Target, a TerB family tellurite resistance protein from Bacillota: MKQVQKIAYVKALMYIAAADENVDETERQQFTQLGDLYGLTDSEISQVADSVIKKEESLESILGNITDRSTQLLLMYDLMAICYVDNNYSLAEKNNMRTITRIMGIEEAKLIEMESVMEESVTLHKKINSILEKQGDAQNENW

Starting binder, a 113-residue nanobody (VHH): DVQLVESGGGLVQPGGSLRLSCAASESILFLYIMAWYRQGPGEQRELVAVIRAGGGPLYADSVKGRFTISRDNAKNMVYLLMSNLRPEDTAVYYCNRLGGKPWGQGTQVTVSS

Structure prediction before any mutation:
């Protein structure tokens, strides 16, 4: 992945993770560390954090630097995973994902397919637990 | 909220290995970007490794080549295999979803001769 794409990728993740919430110092530090893991320089990390927090850059501008379909699809999947953080894929988050998909030029049908896979995965995992006849809550065995 | 319990820490000699475990209260770990963090004495919590829902793992430079993050979705577990441990790896290790706020108690790793 080219450096400009890594920067845009991390910006997009931070943009969705910070969705309309105030970003505190702990969250800022986590975004900084995420940028480092993606191979951003310290200067690039500072610019990304400032851009997202100050809302200096549009989604169109951020996503315009991610041009290959495979990276776009991976980003869509990772962004959706962040949206499921509270186990509540809200209408607002769904609308955001639809907007992001449109901006990247990915067909809406692909987004619907990904949403279906996410929902089916939750259902499948519950079925596997039922088949295995897990005694009590899994939390009690490992928690 | 997903509750997370870390385990597998302990005292180990330099060059040793440990496998940390993170058990979740719900069967949704495969949906999240899961992460291991660590916090040394008097230090801020730092991100060590992530495992992405749709991609491969990423590591901090300080642990790259020595640590391996993995997940077992059937068991609802995330692991951190730590190899070639060094004294500077001494910390309380935490797992969480990326962006998650409630932290578990963590598991202490102490690397000392």

The site lay mostly on target helices, which supplied nonpolar and aromatic side chains such as Leu37, Tyr38, Ile82 and Met118, along with the acidic Asp78. It also included a loop running from Tyr84 to Asn87. All structures and changes in binding described here were computed, not measured. Numbering is sequential along each chain and follows no antibody scheme. Each variant was made from the incumbent, the best design up to that point, beginning with a nanobody that could not be placed reliably on the target.

With I28P in CDR1, the predicted interface was far better than that of the starting design. A credible pose emerged, with binder Pro28 resting against target Val122 and His125. Proline restricts the backbone and offers a compact nonpolar ring, so it may have both shaped the loop and fitted this helix. The swap was kept.

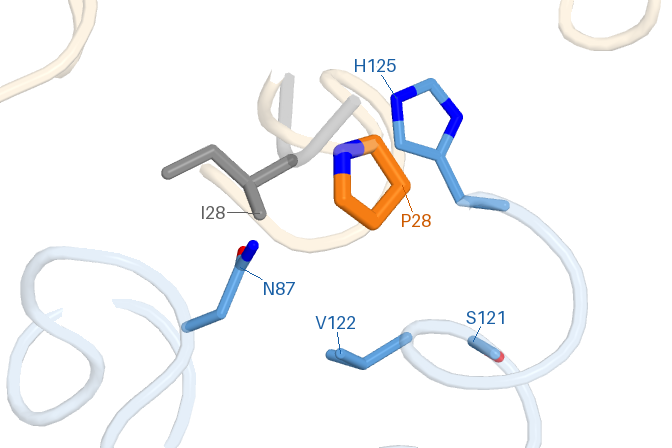
I28P beside target Ser121, Val122 and His125, with the old side chain gray, the new one orange and target residues blue. These views use one predicted model apiece and draw its polar contacts as dashes; the text goes by what most predictions agree on, which may be fewer bonds.

L31I, also in CDR1, likely made a better binder than the incumbent. Leucine had touched target Met118 and Ser121, whereas isoleucine lay against Tyr84 and Met118. Binder Pro28 now reached target Ser121, and binder Tyr32 hydrogen-bonded to the backbone of target Asn87, although contacts with target Gly136 and Ala138 were lost. Branching closer to the backbone may have seated the loop better. This variant became the incumbent.

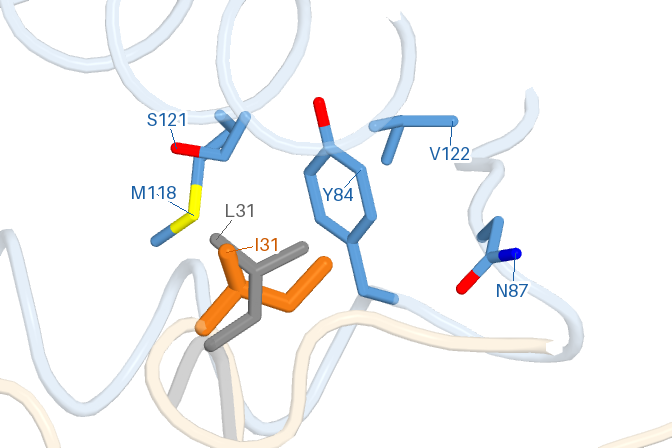
L31I with target Tyr84, Asn87, Met118 and Ser121.

The variant carrying P28H was predicted to underperform the incumbent. Histidine kept proline's contacts with target Ser121 and Val122 but not His125. Binder Glu26 and Tyr32 also lost hydrogen bonds to target Asn87, and new packing against target Val85 apparently did not compensate. Proline stayed.

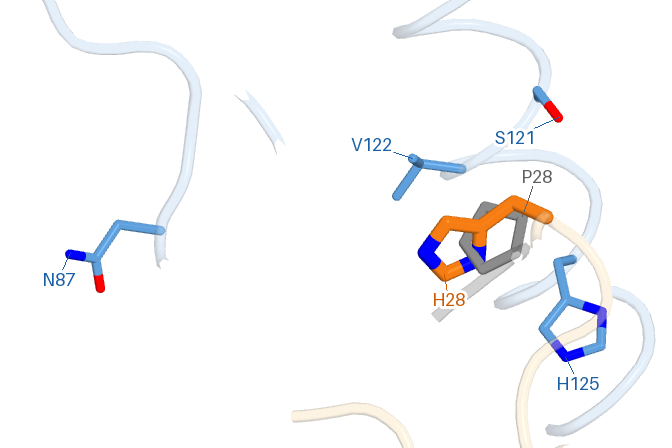
P28H with target Ser121, Val122 and His125.

Following I31L/L98E, the nanobody was expected to bind far less tightly. Binder Ile31 had lain against target Tyr84 and Met118, and Leu98 in CDR3 had grazed target Leu34, but the variant gave no trustworthy pose to compare. Leucine at position 31 had allowed a pose earlier, which casts suspicion on the new charge near a nonpolar patch, though L98E was never tried alone. Both swaps were dropped.

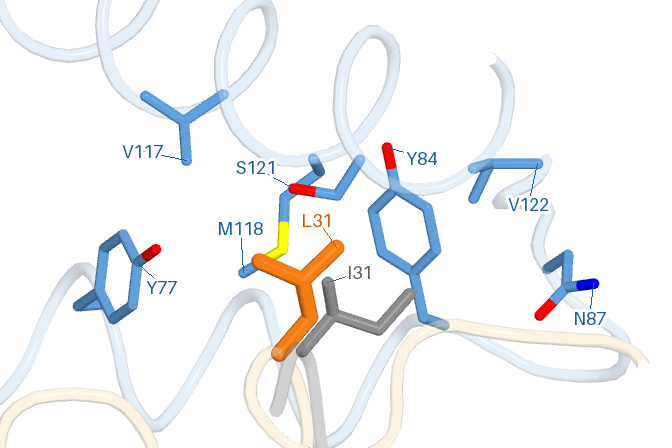
I31L near target Tyr84 and Met118, with the variant laid onto the earlier design's pose.

The L58Y variant, altered in CDR2, bound far less tightly than the incumbent in the prediction. Leucine had touched both target Leu37 and Tyr38, while tyrosine retained only Leu37. Binder Arg52 gained a salt bridge to target Asp78, but binder Tyr32 lost its bond to the backbone of target Asn87. The ring may have been too bulky for this spot, and it was not kept.

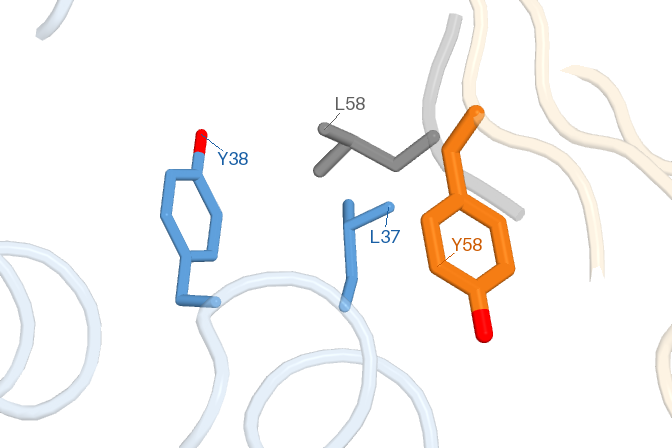
L58Y with target Leu37 and Tyr38.

For R52A in CDR2, the computed interface was about as good as the incumbent's. Arginine had pressed against target Asp78, whereas alanine only brushed Asp78 and Tyr38. The backbone of binder Gly54 gained hydrogen bonds to target Tyr9 and Tyr38, while binder Glu26 and Tyr32 lost bonds to target Asn87. The gains and losses plausibly cancelled, and the incumbent kept its arginine.

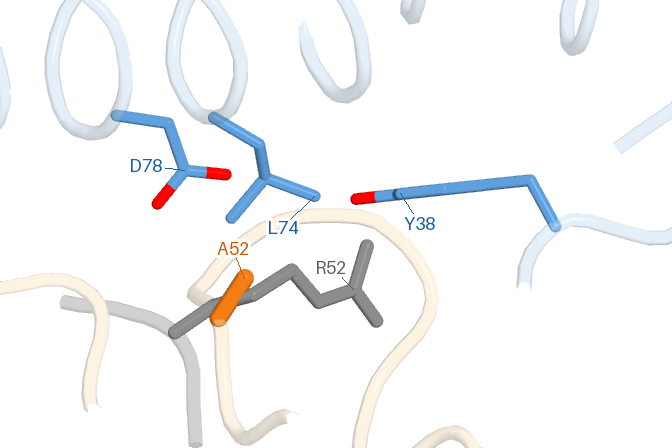
R52A with target Tyr38, Leu74 and Asp78.

V50F/R97D likely made a far poorer binder. In CDR2, Phe50 extended valine's contact with target Leu37 to Leu34 and Tyr38. In CDR3, Arg97 had skimmed target Ile82, Tyr84 and Val85, but Asp97 made no lasting contact. Crowding by the ring or the charge reversal could have been responsible, so the wider reach of Phe50 could not be read as a benefit. Neither swap went forward.

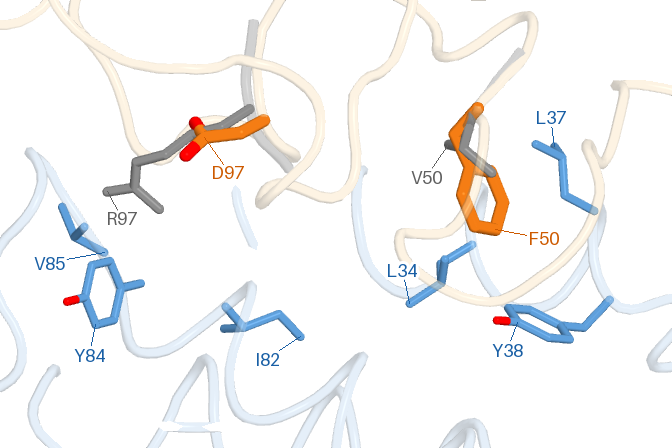
V50F/R97D with target Leu34, Leu37, Tyr38, Ile82, Tyr84 and Val85.

Carrying P28Q/G54D, the nanobody fell far short of the incumbent in modelled binding. Binder Gln28 touched and hydrogen-bonded to target His125 but gave up proline's packing against Ser121 and Val122. In CDR2, Gly54 had sat lightly by target Leu74, Tyr77 and Asp78, and aspartate settled against Leu74. Losing the proline had hurt before, and an acid near target Asp78 may have added to the cost. The pair was discarded.

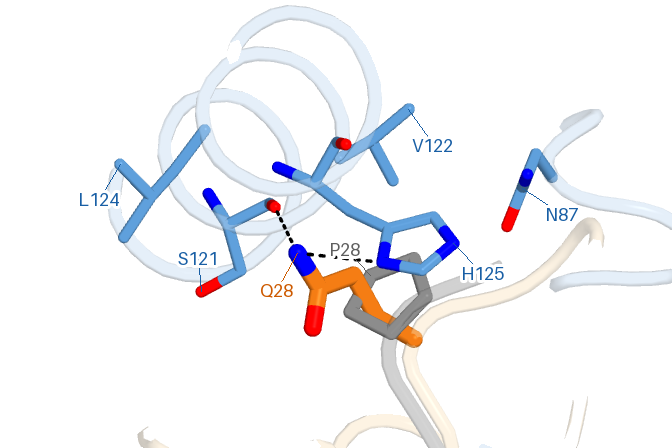
P28Q with target Ser121, Val122 and His125.

After I31V, binding was expected to weaken. Valine, one carbon smaller, held on to target Met118 but no longer reached Tyr84. Binder Tyr32 also lost its packing against target Tyr84 and a hydrogen bond to Asn87, while the framework gained contacts near the target's C-terminus. Valine shares isoleucine's branching and leucine shares its size, so the position seemed to need both features. Isoleucine remained.

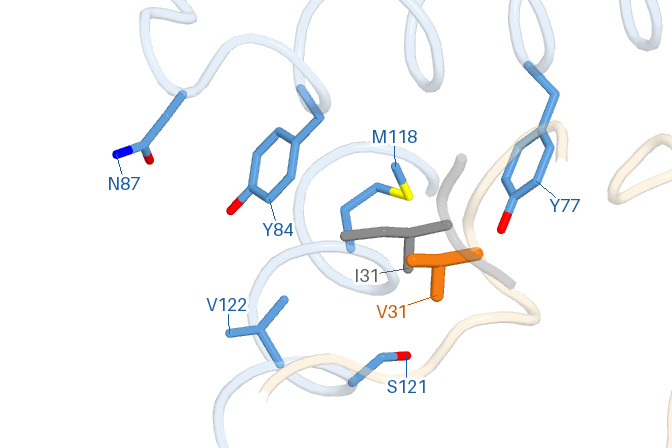
I31V with target Tyr84, Asn87 and Met118.

The L58Q/Y59W variant was predicted to bind far more weakly than the incumbent. Binder Gln58 had no stable contact where leucine had met target Leu37 and Tyr38. Binder Trp59 only grazed those residues, much as tyrosine had grazed Leu37. Lost nonpolar packing at position 58 was a plausible cause, although the swaps were not separated. Both were set aside.

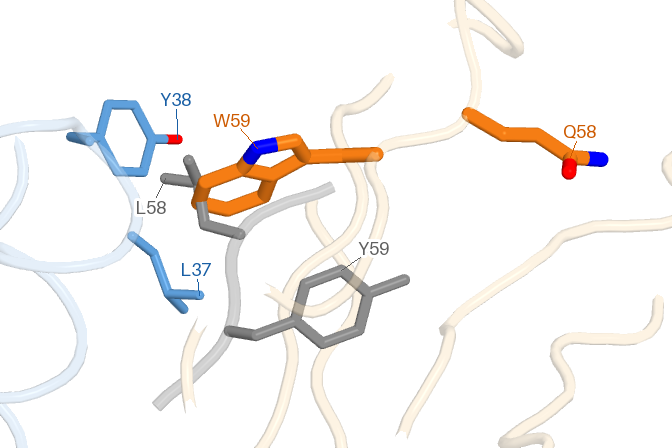
L58Q/Y59W near target Leu37 and Tyr38, with the old binder laid onto the new pose.

With S27R/I33L in CDR1, the modelled interface was worse than the incumbent's. Binder Arg27 kept a backbone bond to target His125 and traded serine's hydrogen bond to Asn87 for a salt bridge to Asp86. Binder Leu33 retained isoleucine's contact with target Asp78 but not Ile82. Binder Glu26 and Tyr32 lost bonds to target Asn87 as well. The new charge pair apparently could not repay these losses, and the incumbent stood.

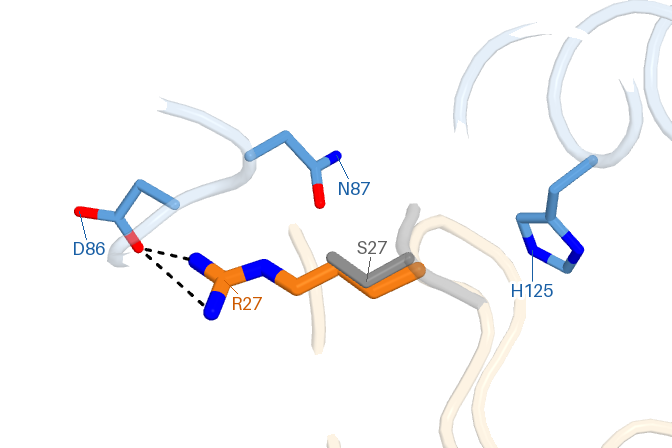
S27R with target Asp86, Asn87 and His125.

G54S/L58A likely made a better binder than the incumbent. Where glycine had hardly engaged, binder Ser54 nestled against target Leu74 and Tyr77 and hydrogen-bonded to Asp78 through both backbone and side chain. Binder Ala58, though smaller than leucine, still touched target Leu37 and Tyr38, and binder Arg52 gained contact with target Tyr9. A small hydroxyl group suits a neighbouring carboxylate, but neither swap was tried alone, so the credit belonged to the pair. Both were carried forward.

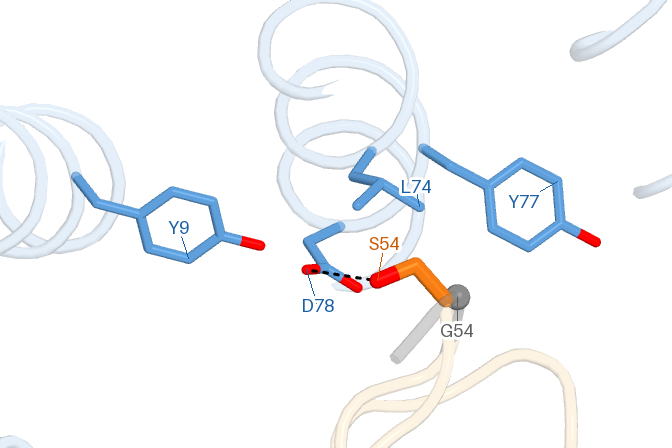
G54S with target Tyr9, Leu74, Tyr77 and Asp78.

The variant bearing S27H/Y32W trailed the new incumbent in predicted binding. Binder His27 preserved serine's hydrogen bond to target Asn87 and added a backbone bond to His125. Binder Tyr32 had lain against target Tyr84 and bonded to both the backbone and side chain of Asn87. Tryptophan instead bonded to the Tyr84 backbone and touched Val85. Losing the tyrosine hydroxyl may have loosened the hold on this target loop. Neither swap was retained.

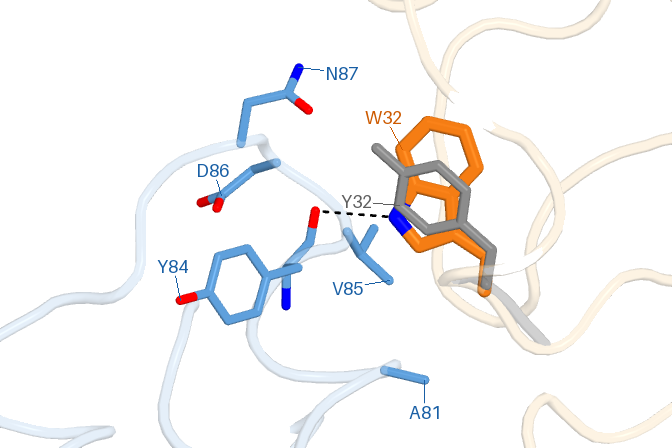
Y32W with target Tyr84, Val85, Asp86 and Asn87.

Following Y32W/R52N, the nanobody was expected to bind less tightly. This time binder Trp32 spread over target Ala81, Tyr84, Val85 and Met118, again without tyrosine's bonds to Asn87. Binder Asn52 scarcely reached target Tyr9 and Asp78, where arginine had packed against both and formed a salt bridge with the latter. Broader nonpolar contact seemed a poor exchange for those polar interactions, and the incumbent was unchanged.

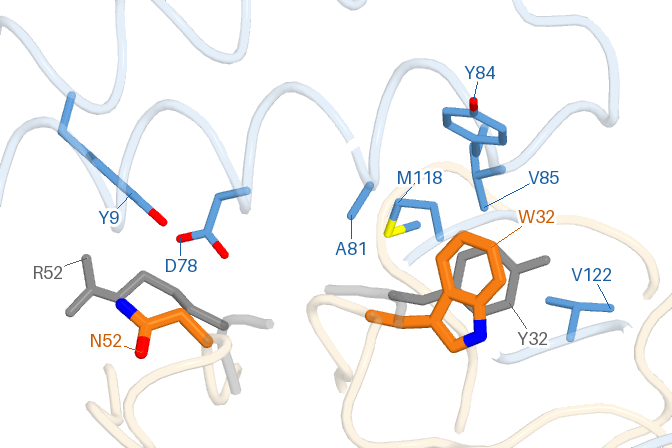
Y32W/R52N with target Tyr9, Asp78, Ala81, Tyr84, Val85 and Met118.

The I31F variant was computed to bind far less tightly than the incumbent. In this background, isoleucine and phenylalanine both rested on target Met118, so the local contacts did not explain the drop. Farther away, binder Val5 and Ser25 lost packing in the target's Asp137–Ala138 stretch, perhaps because the larger ring shifted the nanobody. The swap was rejected.

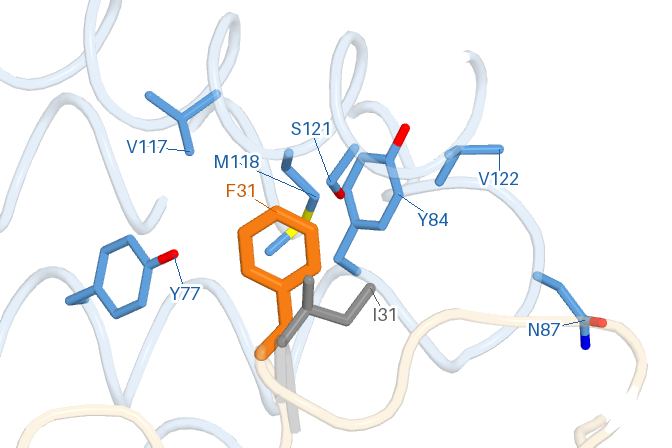
I31F with target Tyr77, Tyr84, Met118 and Ser121.

For P28D/I33V, the predicted interface was far worse than the incumbent's. Binder Asp28 hydrogen-bonded to target Ser121 and His125 but lost proline's packing against Ser121 and Val122. Binder Val33 kept target Asp78 while losing isoleucine's reach to Leu13 and Ile82. Both swaps removed nonpolar contact, so either could have contributed, and neither was kept.

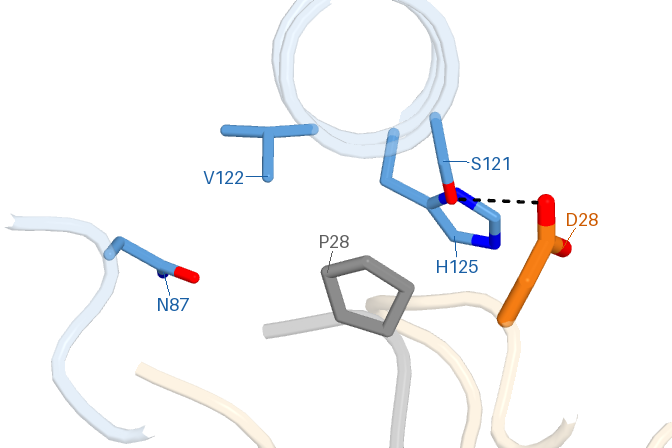
P28D with target Ser121, Val122 and His125.

The best design overall carried I28P/L31I/G54S/L58A: DVQLVESGGGLVQPGGSLRLSCAASESPLFIYIMAWYRQGPGEQRELVAVIRASGGPAYADSVKGRFTISRDNAKNMVYLLMSNLRPEDTAVYYCNRLGGKPWGQGTQVTVSS

Its interface was modelled with confidence, and it was predicted to bind far better than the starting nanobody.

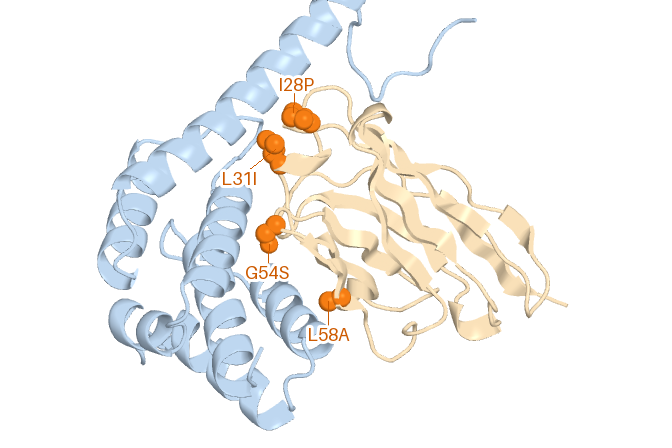
The final complex, with the target pale blue, the binder pale orange and the side chains changed by I28P/L31I/G54S/L58A as orange spheres.

Against this target, the predictions favored a closely fitted CDR1. Binder position 28 did best with a rigid, compact proline against target Ser121, Val122 and His125. Position 31 preferred isoleucine over leucine, valine or phenylalanine beside target Met118. Binder Glu26, Ser27 and Tyr32 supplied hydrogen bonds to target Asn87, and binder Ile33 reached target Leu13, Asp78 and Ile82. The case for keeping Ser27, Tyr32 and Ile33 rested on paired swaps only.

In CDR2, the predictions favored a small hydrogen-bonding serine at position 54, facing target Asp78, together with a small nonpolar alanine at 58, facing target Leu37 and Tyr38. Binder Arg52 also paired with Asp78, although alanine had served about as well in an earlier background. Further contacts came from positions that were never varied, including binder Leu47 against target Gln33, Leu34 and Leu37, and a salt bridge from binder Lys101 to target Asp24.

The predictions argued against aromatic rings at binder positions 31 and 58 and against replacing Pro28 with a polar residue. Less directly, they disfavored tryptophan at 32, phenylalanine at 50, glutamine at 58 and acids at 54, 97 or 98. A new salt bridge or a larger side chain generally did not pay when it came at the expense of the CDR1 packing and the hydrogen bonds to target Asn87.